Designing a minibinder against bacterial thioredoxin

Target, bacterial thioredoxin: MTIATTSDSRFAADVLGSDLPVLVDFTAERCGPCRMIAPVLEQIAAEHQGRMRILSLDVAANPVTTGEYQVMGTPTLALFVGGERVVRLVGAKSRVAILREVEPHLPGENR

Starting binder: SELKERAIRAHEEVFAESGEGEAAREFLRKLREREPSERFIRIALKQAEKMKSMSPEQREEGARDLIELLDRLR

Every structure and binding outcome here is a computed prediction, and none has been measured.

1. Q: With the starting binder as the reference, what is the call on Q47Y with R72H: keep, cut, or indifferent? A: Cut; predicted binding worsens sharply. In the reference, Gln47 on the binder's helix 3 hydrogen-bonds to the backbone of target Asp8 and rests against target Ala12. Arg72, on the binder's helix 4, hydrogen-bonds to the backbone of target Ala13. Rings may suit these backbone contacts less than flexible polar chains do, but the candidate cannot be placed reliably, and the two mutations cannot be separated.

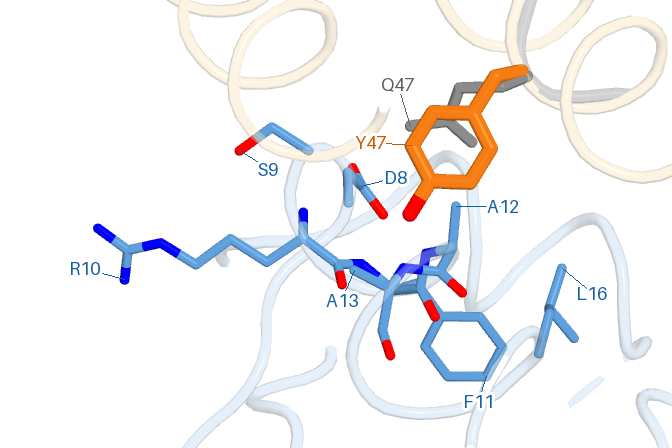
Q47Y, overlaid on the earlier pose near target Asp8, Ala12 and Leu16, with the old side chain gray, the new one orange and target residues blue. Dashes in these pictures mark polar contacts in a single prediction; some don't hold up in repeat predictions, and the text doesn't count them.

2. Q: How should K50L with R72N rank against the reference in predicted binding? A: Far below it. Binder Lys50, on helix 3, lies against the target's Val64, hydrogen-bonds to its Thr65 and forms a salt bridge with its Glu68. Leucine can make neither polar interaction, while asparagine has much less reach than binder Arg72. No dependable pose emerges to show which change matters.

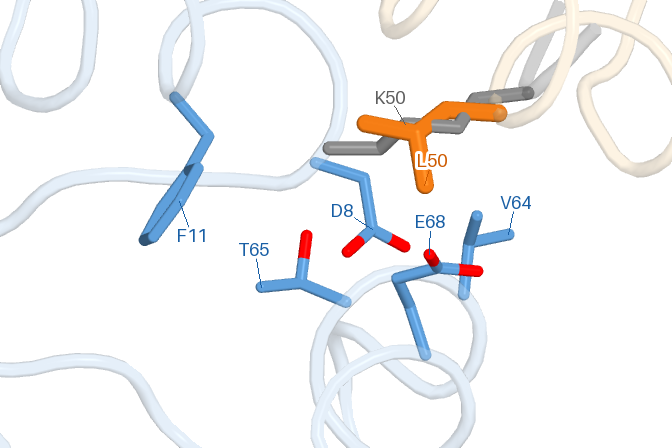
K50L beside target Val64, Thr65 and Glu68.

3. Q: Could you tell me whether Q47M loses or gains predicted affinity? A: It loses a great deal, and its placement becomes uncertain. Methionine is close to glutamine in size but lacks the amide that bonds to the target's Asp8 backbone. As this mutation comes alone, it suggests that binder position 47 needs glutamine's polarity or particular shape.

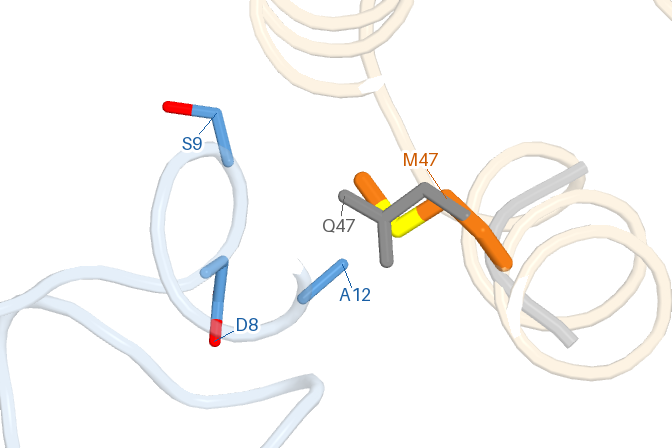
Q47M near target Asp8, Ser9 and Ala12.

4. Q: Is L69M with R72F tolerated without loss of predicted affinity? A: No, much is lost. Leu69, on the binder's helix 4, covers the target's Ala13 and Gly17, small residues that allow a close approach. Methionine changes the shape of that cover, and phenylalanine cannot supply binder Arg72's hydrogen bond. Without a trustworthy pose, either could be responsible.

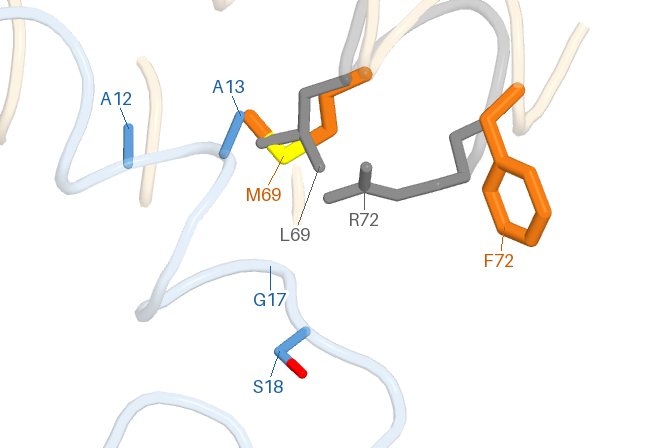
L69M and R72F, overlaid on the earlier pose near target Ala12, Ala13, Gly17 and Ser18.

5. Q: Keep, cut, or indifferent on I43L? A: Cut; predicted binding falls steeply. Ile43, on the binder's helix 3, sits against the target's Ala12 and Leu16. Leucine is just as large and similarly hydrophobic, yet the candidate finds no convincing pose. Moving the branch outward may put bulk where there is little room.

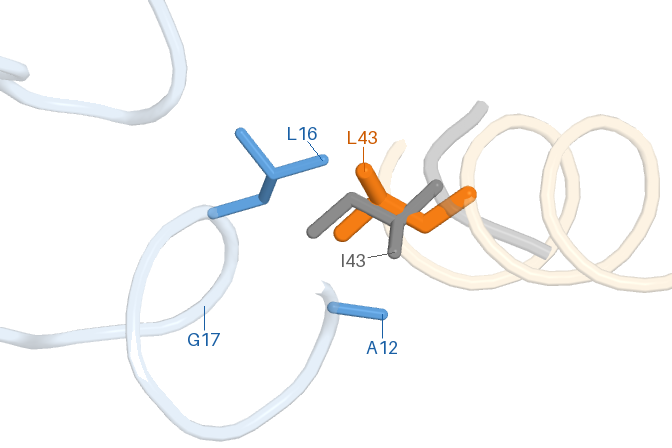
I43L facing target Ala12, Leu16 and Gly17.

6. Q: Where does Q58H with L69F rank in predicted binding? A: Far below the reference. Gln58, on the binder's helix 4, only grazes target Ser9, whereas binder Leu69 lies directly over target Ala13 and Gly17. A rigid phenyl ring may crowd that patch, though the pose is unresolved and the histidine could contribute.

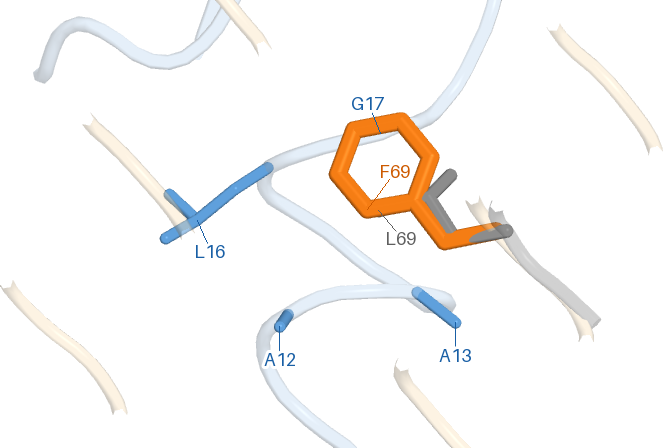
L69F near target Ala12, Ala13, Leu16 and Gly17.

7. Q: Would you tell me whether K50M with D65N loses or gains predicted affinity? A: It gains, and becomes the reference. Binder Met50 gives up lysine's polar interactions but lies along the target's Val64, Thr65 and Glu68. On the binder's helix 4, Asp65 has the like-charged target Asp14 close by. Neutral Asn65 removes that potential repulsion, trades a hydrogen bond to the target's Ala13 backbone for one to its Ser9 backbone, and stays against its Arg10. Either mutation may help. The gain comes although binder Gln47 loses its bond to target Asp8 and binder Glu61 its salt bridge with target Arg10, so neither is indispensable.

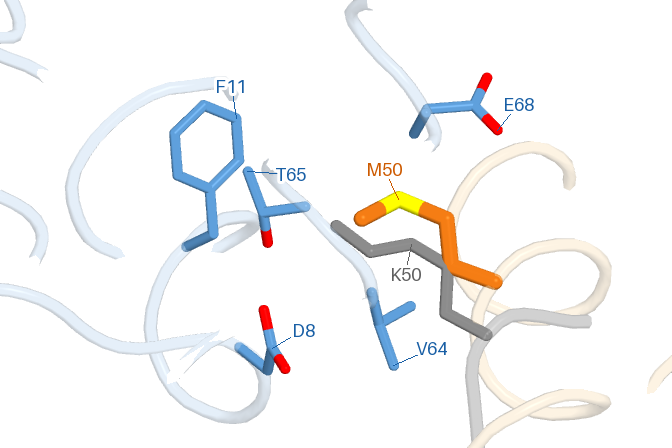
K50M alongside target Val64, Thr65 and Glu68.

8. Q: Is S53A with E61I tolerated without loss of predicted affinity? A: No, affinity drops. At the binder's position 53, on helix 3, alanine touches target Val64 just as serine does. On helix 4, binder Ile61 still meets target Ser9 but cannot keep Glu61's hydrogen bond to it, and binder Asn65 loses contact with target Arg10. These losses plausibly explain the decline, although E61I is not isolated.

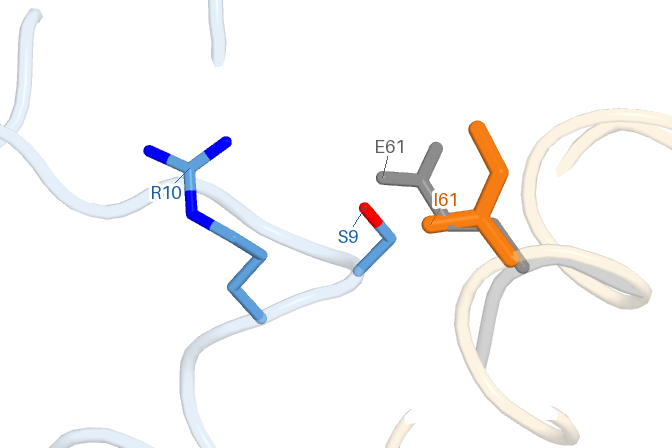
E61I beside target Ser9 and Arg10.

9. Q: What is the call on I43V with L73Y: keep, cut, or indifferent? A: Keep; predicted binding improves, making this the reference. Binder Ile43 by now touches only target Leu16, while the smaller valine reaches both Leu16 and Ala12, perhaps by letting the helix settle closer. On the binder's helix 4, Leu73 skims target Gly17, and tyrosine skims both Gly17 and Asp19. Elsewhere, binder Arg39 shifts from target Gly17 to Gly82, and binder Arg72 loses its backbone bond. Valine is the more apparent contributor, but the pair shares the credit.

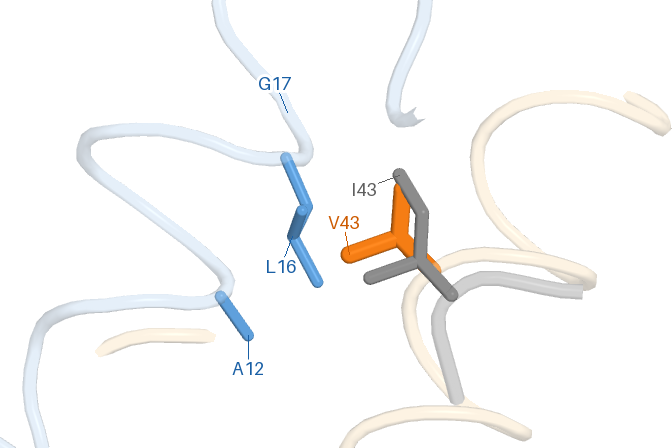
I43V facing target Ala12, Leu16 and Gly17.

10. Q: How should Q47M with M54F rank in predicted binding? A: Far below the reference. Binder Met47 keeps glutamine's contact with target Ala12 and adds Ser9. In a binder loop, Phe54 keeps methionine's contacts with target Asp8 and Val64 and also adds Ser9. The extra contact does not explain the decline, but Q47M is already costly by itself in the starting binder.

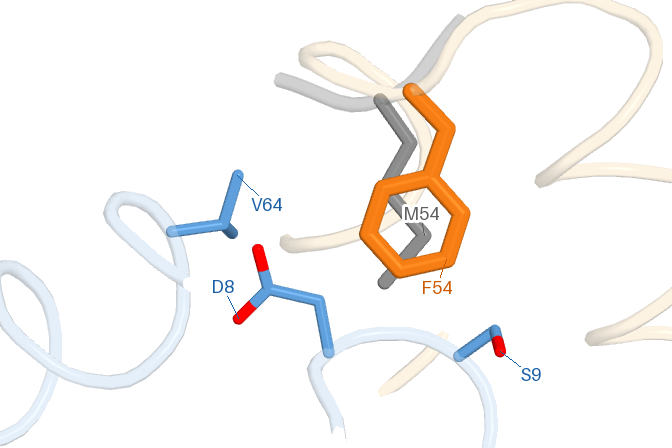
M54F among target Asp8, Ser9 and Val64.

11. Q: Could you say whether Q47V with L69I loses or gains predicted affinity? A: It loses heavily. Binder Ile69 spreads from target Ala13 onto Ala12 and Gly17, and binder Tyr73 gains a bond to the Gly17 backbone. However, the short Val47 only brushes target Ala12 and Leu16, and the binder's Arg39, Val43 and Lys46 each lose an interaction with one of those residues. Helix 4 may be gaining contact at the expense of helix 3.

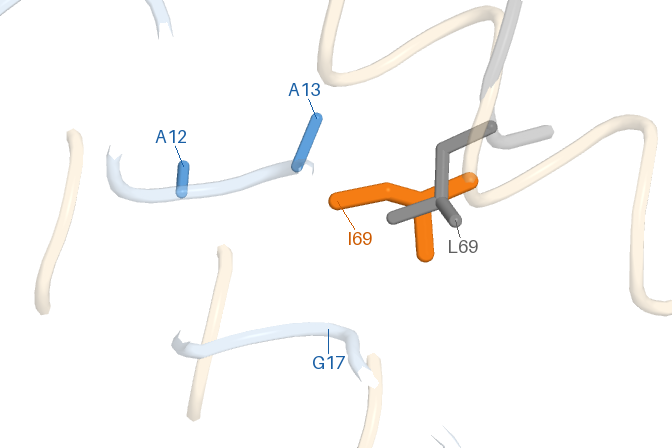
L69I over target Ala12, Ala13 and Gly17.

12. Q: Is K46L with N65Y tolerated without loss of predicted affinity? A: No, the loss is large. On the binder's helix 3, Leu46 retains Lys46's contact with target Leu16 but not its salt bridge with Glu68. Binder Tyr65 reaches the target's Arg10, Ala13 and Asp14, hydrogen-bonding to the last, but abandons the Ser9 backbone. Binder Arg39 exchanges its backbone bonds to target Leu16 and Ser18 for a salt bridge with Asp19. The new interactions apparently fail to repay the old ones.

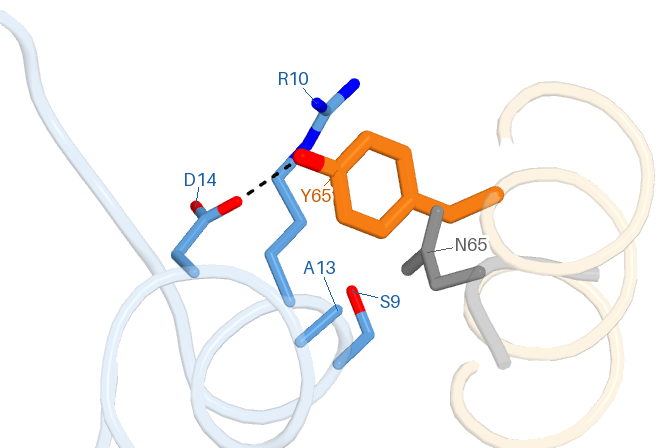
N65Y near target Ser9, Arg10, Ala13 and Asp14.

13. Q: Keep, cut, or indifferent on Q47L with E61I? A: Cut; predicted binding is much weaker. Binder Leu47 still touches target Ala12, and binder Ile61 still touches target Ser9, though without glutamate's hydrogen bond. So small a change in contacts hardly explains the size of the drop. Both mutations put hydrocarbon in place of a polar group, which this partly polar surface may disfavor.

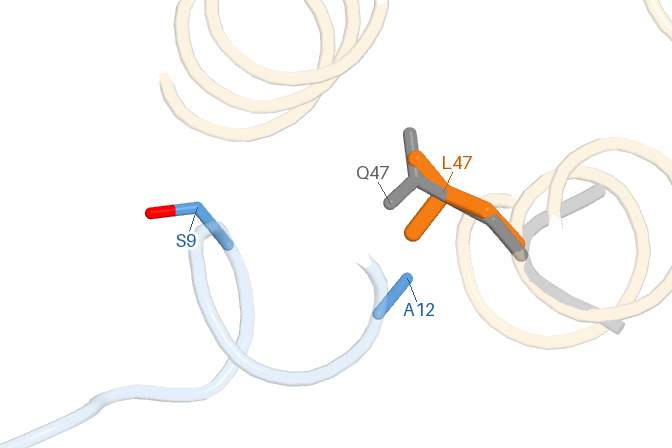
Q47L beside target Ser9 and Ala12.

14. Q: Where should M50Q with N65D stand in predicted binding? A: Far below the reference, with no reliable placement. Glutamine puts an amide where binder Met50 lines the target's Val64, Thr65 and Glu68. Aspartate restores the charge at binder position 65 and lacks the donor with which asparagine can bond to the target's Ser9 backbone. Either could hurt.

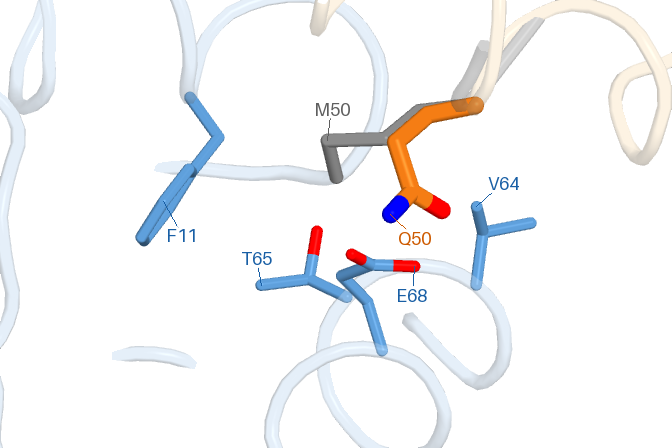
M50Q, overlaid on the earlier pose near target Val64, Thr65 and Glu68.

15. Q: Can you tell me whether V43A loses or gains predicted affinity? A: It gains, and is the new reference. Binder Ala43 keeps valine's contact with target Leu16 and gives up Ala12. Nearby, binder Arg39 on helix 3 moves its backbone bond from target Leu16 to Gly17 and leaves Gly82 to lie against Gly17 and Asp19. This lone mutation suggests that less bulk at position 43 lets neighboring residues seat better.

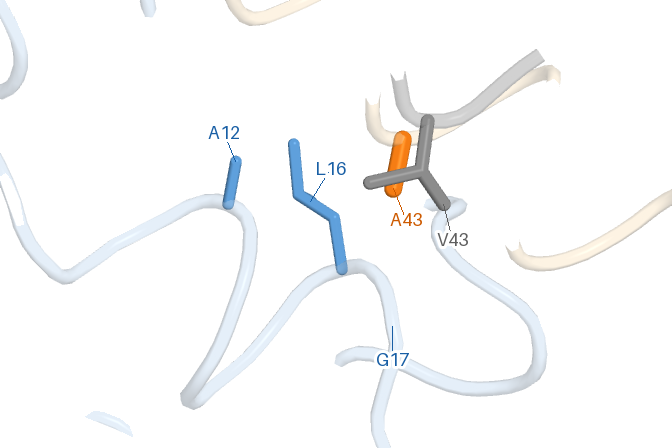
V43A facing target Ala12, Leu16 and Gly17.

16. Q: Is R39K with G62P tolerated without loss of predicted affinity? A: No, it falls sharply. Binder Arg39 hydrogen-bonds to the backbones of target Gly17 and Ser18. Lysine keeps the Ser18 bond and forms a salt bridge with target Asp19, but loses the Gly17 bond, perhaps for lack of arginine's broad guanidinium group. Binder Pro62 presses on target Ser9, which glycine scarcely reaches, yet proline may also distort helix 4.

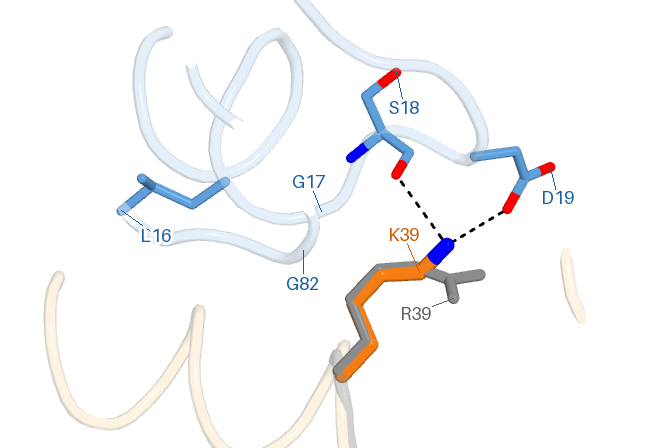
R39K beside target Gly17, Ser18 and Asp19.

17. Q: Your call on Q47I with M50I: keep, cut, or indifferent? A: Cut; predicted binding deteriorates greatly, and the pose is uncertain. Binder Gln47 meets target Ala12, while binder Met50 extends along target Val64, Thr65 and Glu68. Isoleucine is shorter and branches near the backbone, so it may reproduce neither fit.

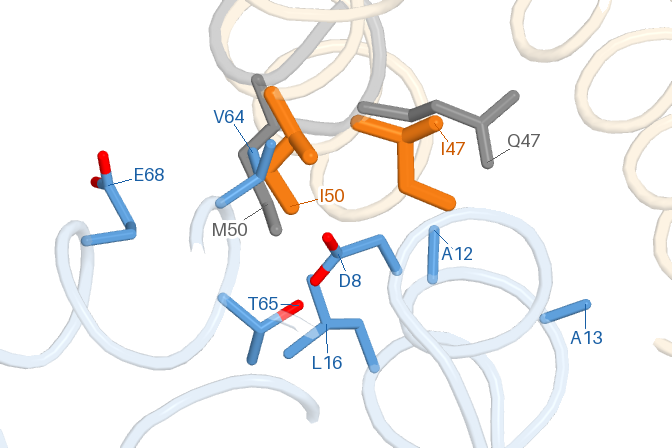
Q47I and M50I, overlaid on the earlier pose near target Ala12, Val64, Thr65 and Glu68.

18. Q: How should A43Y with Q47L rank in predicted binding? A: Far below the reference, without a credible pose. Tyrosine adds a large ring where binder Ala43 meets target Leu16, so crowding is plausible. Leucine also replaces binder Gln47 over target Ala12, which could account for the loss on its own.

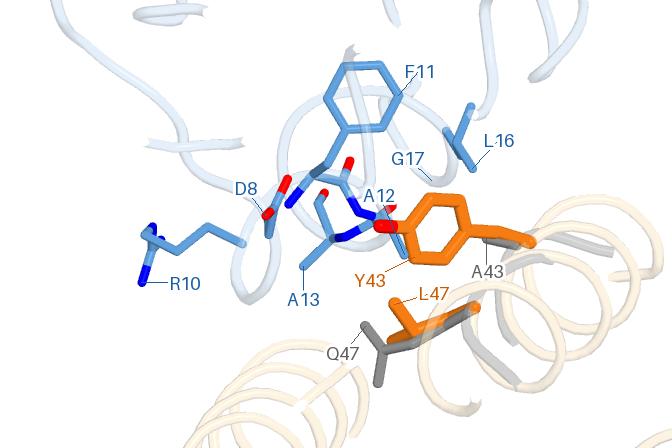
A43Y and Q47L, overlaid on the earlier pose near target Asp8, Ala12, Leu16 and Gly17.

19. Q: Would you say whether N65D with Y73L loses or gains predicted affinity? A: It loses substantially. Binder Asp65 forms a salt bridge with target Arg10, but in place of asparagine's hydrogen bonds to Arg10 and the Ser9 backbone. Binder Leu73 loses tyrosine's light touch on target Gly17 and Asp19, and binder Arg39 loses its bond to the Gly17 backbone. The mutations are not separated, but a new salt bridge evidently does not ensure a better prediction.

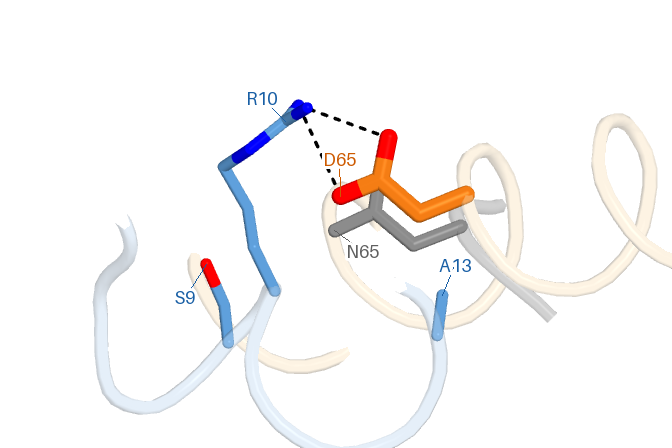
N65D near target Ser9, Arg10 and Ala13.

The best design is candidate 15, which carries I43A, K50M, D65N and L73Y. It has a confidently modelled interface and is predicted to bind far better than the starting binder.

Final binder: SELKERAIRAHEEVFAESGEGEAAREFLRKLREREPSERFIRAALKQAEMMKSMSPEQREEGARNLIELLDRYR

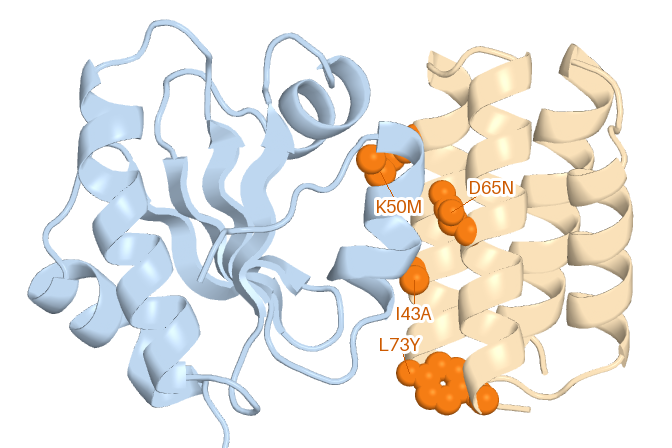
The final complex, with the target pale blue, the binder pale orange and side chains that differ from the start as orange spheres.

What does this target want from a binder? On the binder's helix 3, the predictions favor arginine at 39 for the target's Gly17 and Ser18 backbone, a small residue at 43 against its Leu16, and lysine at 46 for its Glu68. They favor glutamine at 47 over target Ala12 and flexible, unbranched methionine at 50 along target Val64, Thr65 and Glu68. Binder Ser53 and Met54 also touch Val64.

On the binder's helix 4, the predictions favor polar side chains facing target Ser9 and Arg10: glutamate at 61 and neutral asparagine at 65. Binder Leu66 and Leu69 cover target Ala13, with Leu69 extending to Gly17.

The predictions disfavor bulk at binder position 43, hydrophobic or aromatic replacements at 47, and aspartate at 65. Only positions 43 and 47 are changed in isolation, so the other preferences are less certain. Throughout, added contacts or salt bridges do not suffice when existing hydrogen bonds and close fit are lost.